Designing a minibinder against a Bacteroidota anti-sigma factor antagonist

This site on an anti-sigma factor antagonist from Bacteroidota poses a problem of mixed chemistry. Its largely helical surface sets leucine and isoleucine among serine, threonine and asparagine, with positively charged side chains close by. A binder has to cover the greasy parts without leaving the polar groups cut off from both water and hydrogen-bonding partners.

Target sequence: MAFEQHISELSGFPCFSWSGNLLEKNQINETLLKAEHYAAEGKTKWMFNLTALQHLNSSGLNALIQLLTKARNAGGEAVLFGLNTRTREILTMTKLVSIFKVVDCAEDAVEFLNSN

Starting minibinder, 94 residues: SDEKLEAILEAIINDYDKVLPGGDKKKARKAALKLALKKRKRLSKDELKEFLTLVARRFVREDLEVVFQVIVELTEDLDDQDEIFDEIIEILKQ

Computed backbone of the complex, before any changes:
């Protein structure tokens, strides 16, 4: 299952949608480059749509941590939605559920970012 | 040496704790990160890896976010950043 990424905007917030298997850090190079461009434009509140993401390993976790840190260092925020059971278990097991903002759907993510 | 790393860690804890009265963890994290970045230049790669382990063990139950801020900023330019992340993530599972 090939990894794919799609970059869009929902309600004015950048949305990074990932699908397939995220197993190597270089798979998200396009996401990292675009996130950097958004931060330079002052857009630092980001959505990550993981609905179609099937598998995530430690390299994928590293990538998420870097993106979250980049958003927060710029004064913004990052929110994840669409996590499957396996991905949610990984975040819980690594204690990362305590530092990522996780919601169930895109509408909840937009509501969170409008209020934060 | 262990004494060197413990002294750096104690200085970071002191700066973090100095800001923490009043409950402002964002400012405490910034203070800790600023000092860690300053001290980074005095650490070899092996010392940095051991130091990051000490930071993780000290803060994992108090302020996990400062652990990752320090890891990300101090290892950004290292070829083996992923290996360091893997080691720290194993500590977090304990």
């Amino acid at each position: 299952m090939a990894f794919e990424q799609h970059i869009s905007e929902l309600s004015g917030f950048p949305c990074f949608s990932w699908s397939g298997n995220l197993l190597e850090k270089n798979q998200i190079n396009e996401t990292l480059l675009k996130a950097e461009h958004y931060a330079a434009e002052g857009k630092t509140k980001w959505m990550f749509n993981l609905t179609a993401l099937q598998h995530l390993n430690s390299s994928g976790l590293n990538a998420l941590i870097q993106l979250l840190t980049k958003a927060r260092n710029a004064g913004g925020e990052a929110v994840l939605f669409g996590l499957n059971t396996r991905t949610r278990e990984i975040l819980t097991m690594t204690k990362l559920v305590s530092i990522f903002k996780v919601v169930d759907c895109a509408e909840d993510a937009v509501e969170f970012l409008n209020s934060n | 040496s262990d004494e060197k790393l413990e002294a750096i860690l104690e200085a970071i804890i002191n700066d973090y704790d100095k800001v923490l009265p009043g409950g402002d963890k964002k400012k405490a994290r910034k203070a800790a990160l600023k000092l860690a970045l300053k001290k980074r230049k005095r650490l070899s790669k092996d010392e940095l890896k051991e130091f990051l382990t000490l930071v993780a063990r000290r803060f994992v139950r108090e302020d996990l976010e400062v652990v990752f801020q320090v890891i990300v900023e101090l290892t950004e330019d290292l070829d083996d950043q992923d290996e360091i992340f893997d080691e720290i993530i194993e500590i977090l599972k304990q």

All structures and binding outcomes here are computed predictions, and none is measured in an assay.

The starting binder meets the target with helices 4 and 5. Its Leu64, Phe68, Val72, Phe85 and Ile89 supply nonpolar contacts, while its Glu65 forms a salt bridge with target Arg72. Each round makes one or more swaps in the working design, meaning the best design so far, and is judged against it.

Round 1. Following the swap of lysine 30 to arginine, binding to the target is predicted to be reduced. Binder Lys30, on helix 2, has no stable contact with the target, and the arginine variant cannot be placed reliably. The charge is unchanged, and the contacts do not explain the loss. The starting design stays.

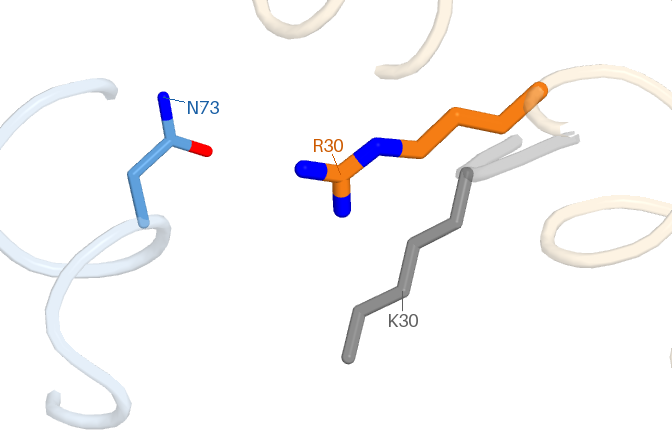
Lysine 30 to arginine, with the old side chain in gray, the new one in orange and target Asn73 in blue. Here and below, any dashes link polar atoms that lie close in one sampled model; only those that persist from model to model count as bonds in the text.

Round 2. If glutamate 73 to asparagine, aspartate 86 to leucine and leucine 92 to aspartate are made together, predicted binding is compromised. Beforehand, binder Glu73 hydrogen-bonds to target Asn73, binder Asp86 to target Ser58, and binder Leu92 has a backbone hydrogen bond with target Lys95. The variant's position is uncertain. A leucine side chain cannot keep the bond to Ser58, which may contribute, but no single swap can be blamed. All are dropped.

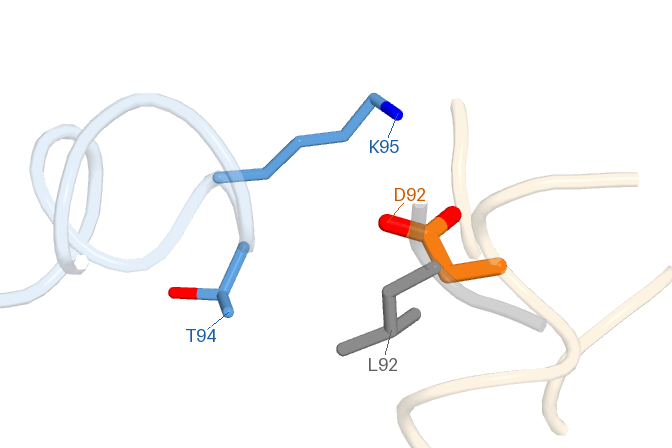
Leucine 92 to aspartate, overlaid on the earlier pose beside target Thr94 and Lys95.

Round 3. The model says that glutamine 69 to serine with valine 72 to serine greatly weakens the interface. On binder helix 4, Gln69 only grazes target Asn73, whereas Val72 rests against target Thr69. No dependable complex emerges afterward. Trading valine's nonpolar branch for a small hydroxyl plausibly costs packing, although the pair does not isolate that effect. Neither swap is kept.

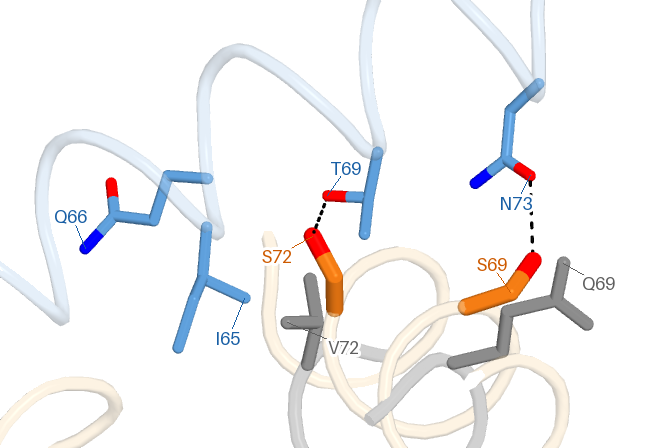
Valine 72 to serine and glutamine 69 to serine, with target Ile65, Gln66, Thr69 and Asn73.

Round 4. Lysine 93 to glutamine versus the working design: much weaker in the prediction. Binder Lys93, at the end of helix 5, only brushes target Met93, Thr94 and Lys95, and the variant has no clear binding position. Such light contacts do not account for so large a loss. Lysine stays.

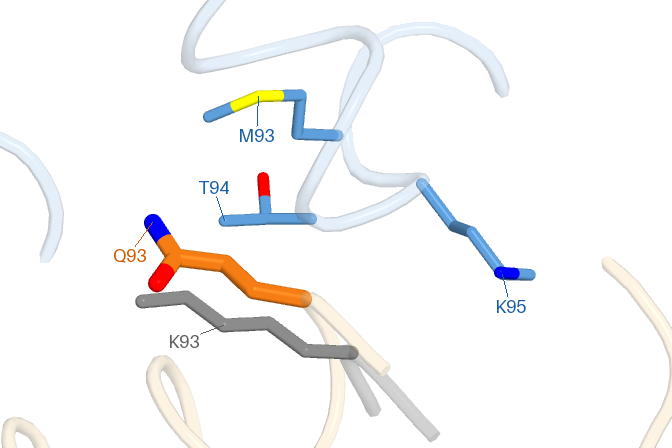
Lysine 93 to glutamine, beside target Met93, Thr94 and Lys95.

Round 5. Within the binder, changing lysine 26 to arginine sharply decreases its predicted affinity for the target. Lys26 sits on helix 2 without a persistent target partner, and the model cannot settle where the variant binds. The contacts offer no reason, and the swap is set aside.

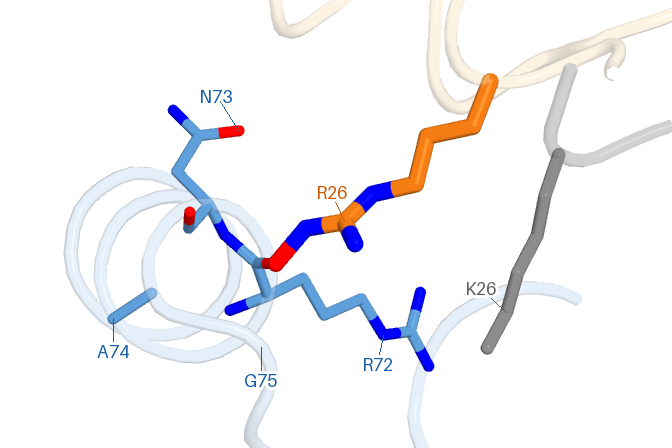
Lysine 26 to arginine, near target Arg72, Asn73, Ala74 and Gly75.

Round 6. Following aspartate 86 to leucine and isoleucine 89 to threonine, the binder is expected to hold the target less tightly. On binder helix 5, Asp86 bonds to target Ser58 and Ile89 leans on target Thr94. The new contacts cannot be read with confidence. The pair makes a polar position greasy and a greasy one more polar, and either mismatch could matter. Both swaps are discarded.

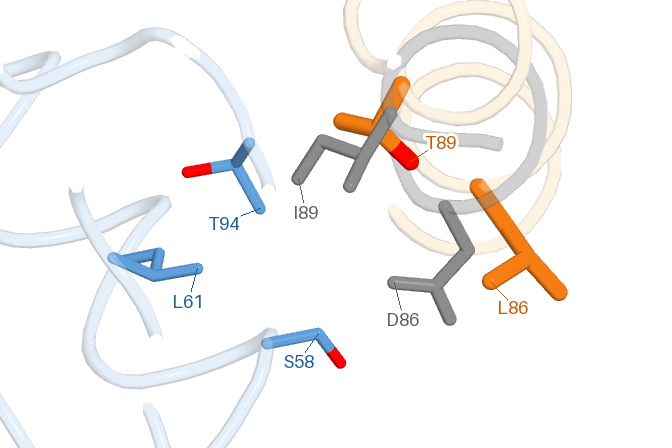
Isoleucine 89 to threonine and aspartate 86 to leucine, overlaid on the earlier pose with target Ser58, Leu61 and Thr94.

Round 7. After glutamate 65 to lysine and aspartate 82 to glutamate, computed binding is greatly reduced. Binder Glu65 originally lies against target Arg72 and pairs with its charge, while binder Asp82 hydrogen-bonds to target Asn62. The variant has no trustworthy placement. Lysine would turn attraction to Arg72 into repulsion, a likely cause, though the longer acid at 82 may also fit poorly. The working design is unchanged.

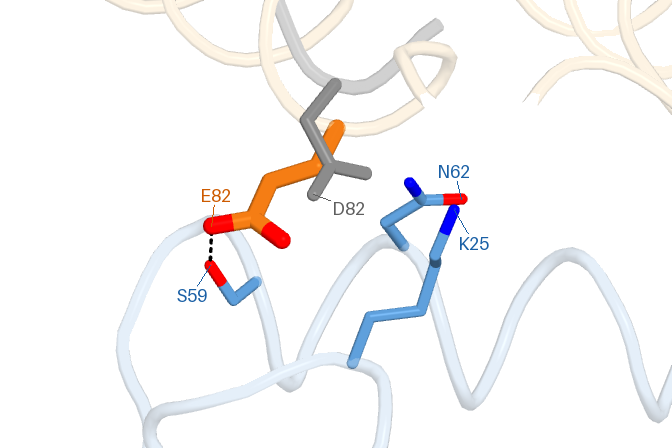
Aspartate 82 to glutamate, with target Lys25, Ser59 and Asn62.

Round 8. If glutamate 65 to aspartate, glutamate 73 to aspartate and phenylalanine 85 to alanine are combined, modelled binding is severely compromised. The binder's two glutamates reach target Arg72 and Asn73 respectively, and its Phe85 covers target Asn62 and Ile65. With the swaps, the complex is poorly defined. Shorter acids may fall short of their partners, and alanine cannot fill the space of a ring, but these effects are not separated. None is retained.

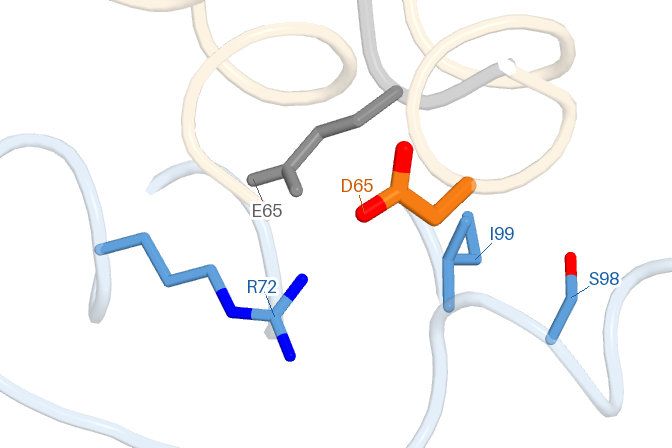
Glutamate 65 to aspartate, overlaid on the earlier pose near target Arg72, Ser98 and Ile99.

Round 9. The model says that lysine 26 to arginine, glutamine 69 to serine and leucine 92 to valine together greatly strengthen the interface. Binder Arg26 hydrogen-bonds to the backbone of target Gly76, where lysine had no partner. Binder Ser69 turns a glancing contact with target Asn73 into a hydrogen bond. Binder Val92 gives up the backbone bond with target Lys95 and only skims it and Thr94. Elsewhere, binder Leu33 and Glu65 gain packing against target Asn73 and Ile99 respectively, and binder Asp82 bonds to target Ser59 as binder Asp86 releases target Ser58. Arg26 fares badly alone in round 5, as does Ser69 alongside Ser72 in round 3, so the benefit seems to depend on context. All three swaps enter the working design.

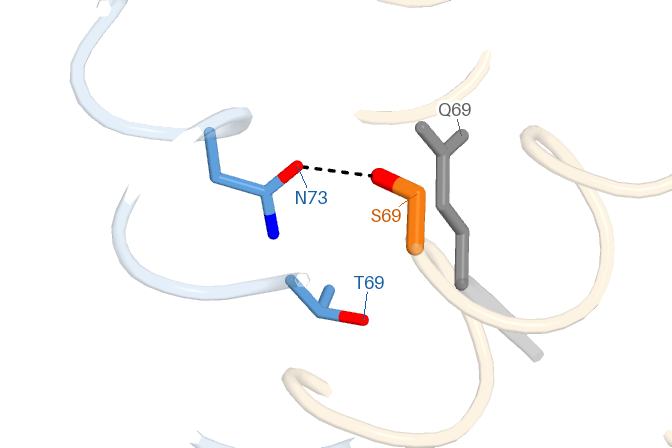
Glutamine 69 to serine, with target Thr69 and Asn73.

Round 10. Valine 72 to serine plus glutamate 90 to glutamine, set against the working design, is predicted to be much weaker. Binder Val72 sits against target Gln66 and Thr69, while binder Glu90 has no regular partner. The variant cannot be positioned with confidence. Both variants containing Ser72 fall steeply, suggesting a need for nonpolar bulk here, although neither tests it alone. The pair is dropped.

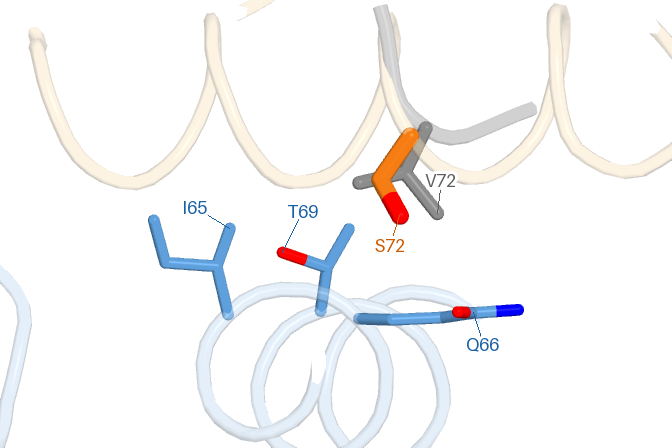
Valine 72 to serine, overlaid on the earlier pose with target Ile65, Gln66 and Thr69.

Round 11. Within the binder, isoleucine 89 to leucine with lysine 93 to glutamine increases predicted affinity. Residue 89 shifts its packing from target Thr94 to Leu96, perhaps because leucine branches farther from the backbone and better reaches that nonpolar partner. Binder Gln93 keeps the packing against target Thr94 but loses a backbone bond with target Lys95. Among other shifts, binder Val72 gains target Ile65 and binder Phe85 gains target Leu61. Gln93 is unfavorable alone in round 4, but the background differs, so credit remains shared. Both swaps are carried forward.

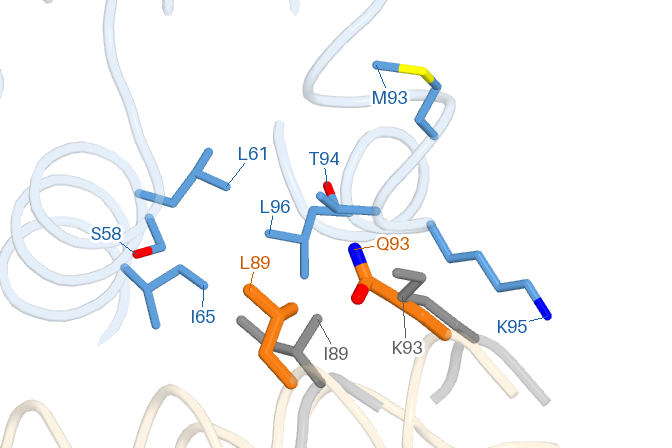
Isoleucine 89 to leucine and lysine 93 to glutamine, with target residues including Leu61, Thr94, Lys95 and Leu96.

Round 12. Following alanine 7 to glutamate and glutamate 73 to methionine, the binder is expected to bind more tightly. Position 7, on helix 1, makes no lasting target contact in either form. Position 73 trades a hydrogen bond to target Asn73 for packing against target Thr69, whose methyl group suits a nonpolar neighbor. Binder Leu64 and Glu65 also regain contact with target Lys95 and Ile99 respectively. Location makes methionine the likelier contributor, but it is not tested separately. The working design takes both.

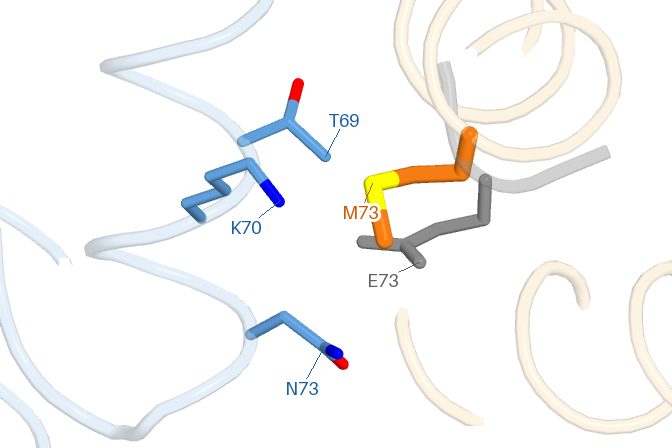
Glutamate 73 to methionine, with target Thr69, Lys70 and Asn73.

Round 13. Following phenylalanine 68 to methionine, predicted binding is enhanced. Binder Phe68, on helix 4, contacts target Ile65 and Leu96, and methionine keeps both while adding target Ile99. A flexible chain probably follows this uneven hydrophobic patch better than a rigid ring. Binder Lys30 now lies against target Asn73 and binder Ser69 bonds to target Thr69, while binder Val72 exchanges target Thr69 for Asn62. Met68 is kept.

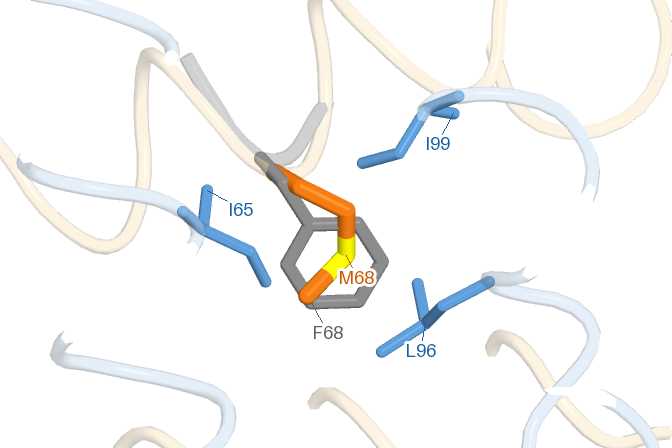
Phenylalanine 68 to methionine, with target Ile65, Leu96 and Ile99.

Round 14. If phenylalanine 59 is changed to alanine, binding is predicted to suffer badly. Neither residue, on binder helix 3, has a consistent target contact. Yet binder Met68 loses target Leu96 and Ile99, and binder Arg26 loses its bond to target Gly76, although binder Val92 gains contact with target Lys95. The ring may support the binder's fold and so position the interface from behind. Phe59 stays.

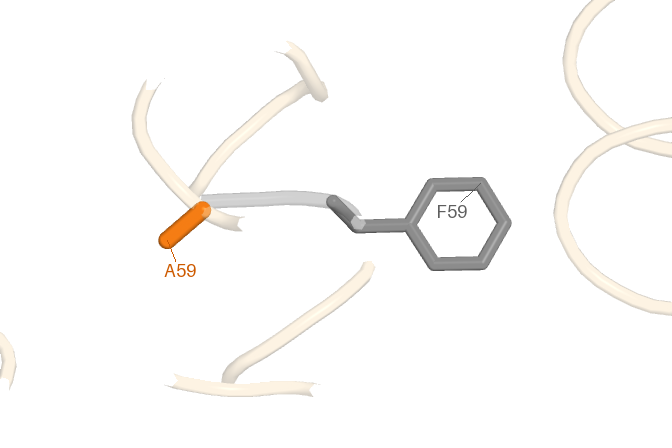
Phenylalanine 59 to alanine, with no target residue near enough to draw.

Round 15. The model says that lysine 30 to arginine, in the present background, greatly weakens the interface. Binder Lys30 now both lies against target Asn73 and hydrogen-bonds to its backbone. Arginine keeps the packing but loses the bond, and binder Val72 and Asp82 lose packing against target Asn62 and Ser59 respectively. Its broad, flat tip may fit poorly here, though that would not explain round 1, where lysine has no such bond. Lysine is retained.

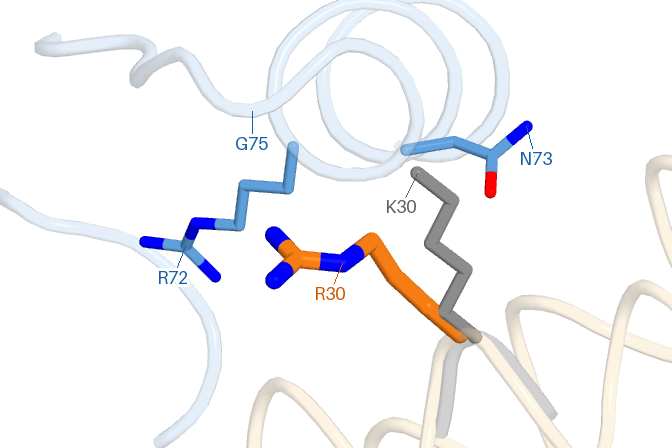
Lysine 30 to arginine, with target Arg72, Asn73 and Gly75.

Round 16. Glutamine 81 to serine with phenylalanine 85 to asparagine, versus the working design: much weaker as modelled. Binder Gln81 hydrogen-bonds to target Lys25 and Asn62, and binder Phe85 spans target Ser58, Leu61, Asn62 and Ile65. The variant yields no reliable arrangement. Serine has less reach, and asparagine lacks the broad nonpolar face. A need for that face would also fit round 8, but neither round isolates it. Both swaps are rejected.

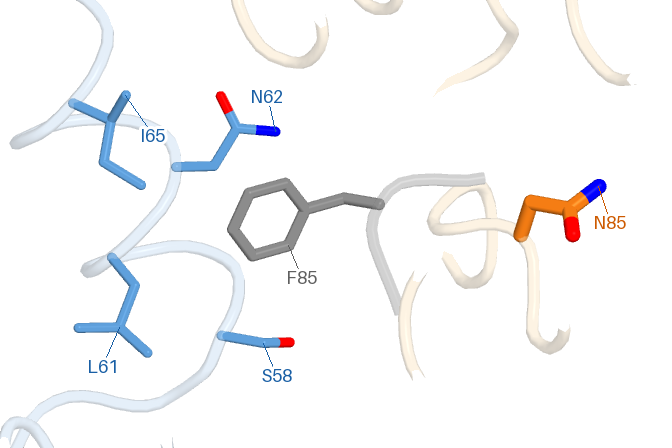
Phenylalanine 85 to asparagine, overlaid on the earlier pose with target Ser58, Leu61, Asn62 and Ile65.

Round 17. Within the binder, arginine 26 to glutamine leaves predicted affinity about the same. Arg26 bonds to the backbone of target Gly76 and forms a salt bridge with target Glu77, but it also lies near the positive charge of target Arg72. Neutral glutamine simply rests against Arg72. Lost attraction and relieved repulsion may roughly cancel. The working design keeps Arg26.

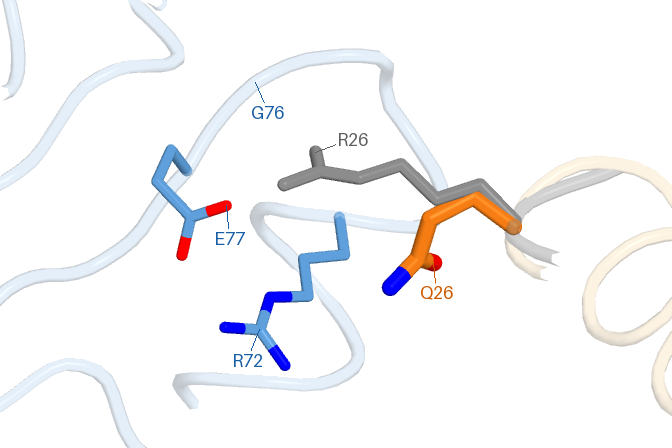
Arginine 26 to glutamine, with target Arg72, Gly76 and Glu77.

The best design overall is the one reached in round 13, with a confidently modelled interface and much better predicted binding than the start. It carries Glu7, Arg26, Met68, Ser69, Met73, Leu89, Val92 and Gln93 as its changes.

Final sequence: SDEKLEEILEAIINDYDKVLPGGDKRKARKAALKLALKKRKRLSKDELKEFLTLVARRFVREDLEVVMSVIVMLTEDLDDQDEIFDEILEIVQQ

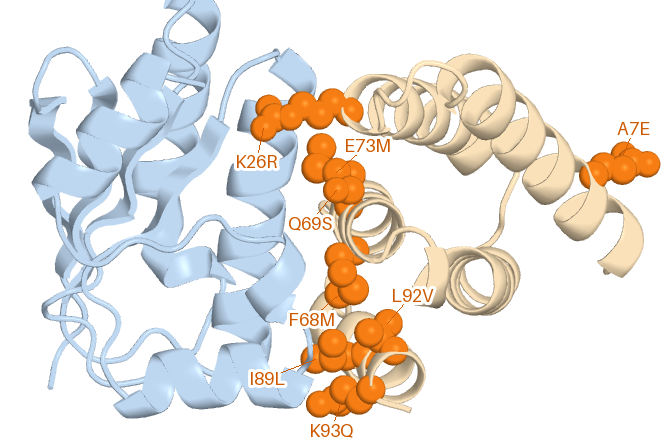
The final complex, with the target in pale blue, the binder in pale orange and side chains that differ from the start as orange spheres.

For this target, the predictions favor a nonpolar face on binder helices 4 and 5. Binder Leu64, Met68, Val72, Phe85 and Leu89 together cover target Leu61, Ile65, Leu96 and Ile99, and binder Met73 extends the packing to target Thr69. The clearest single gain comes from flexible methionine at 68. Support for valine at 72, methionine at 73, a large ring at 85 and leucine at 89 comes from combined swaps.

Around that face, the predictions favor polar groups of suitable charge and reach: glutamate at 65 for target Arg72, serine at 69 for target Thr69, glutamine at 81 for target Lys25 and Asn62, aspartates at 82 and 86 for target Ser59 and Ser58, and lysine at 30 for the backbone of target Asn73. Binder position 26 accepts arginine or glutamine in the final background. The predictions disfavor arginine at 30 and alanine in place of binder Phe59, as well as combinations that shrink 72 or 85, make 86 greasy or put a positive charge at 65. A swap's value can change with the rest of the binder, so these preferences apply best in the background where they appear.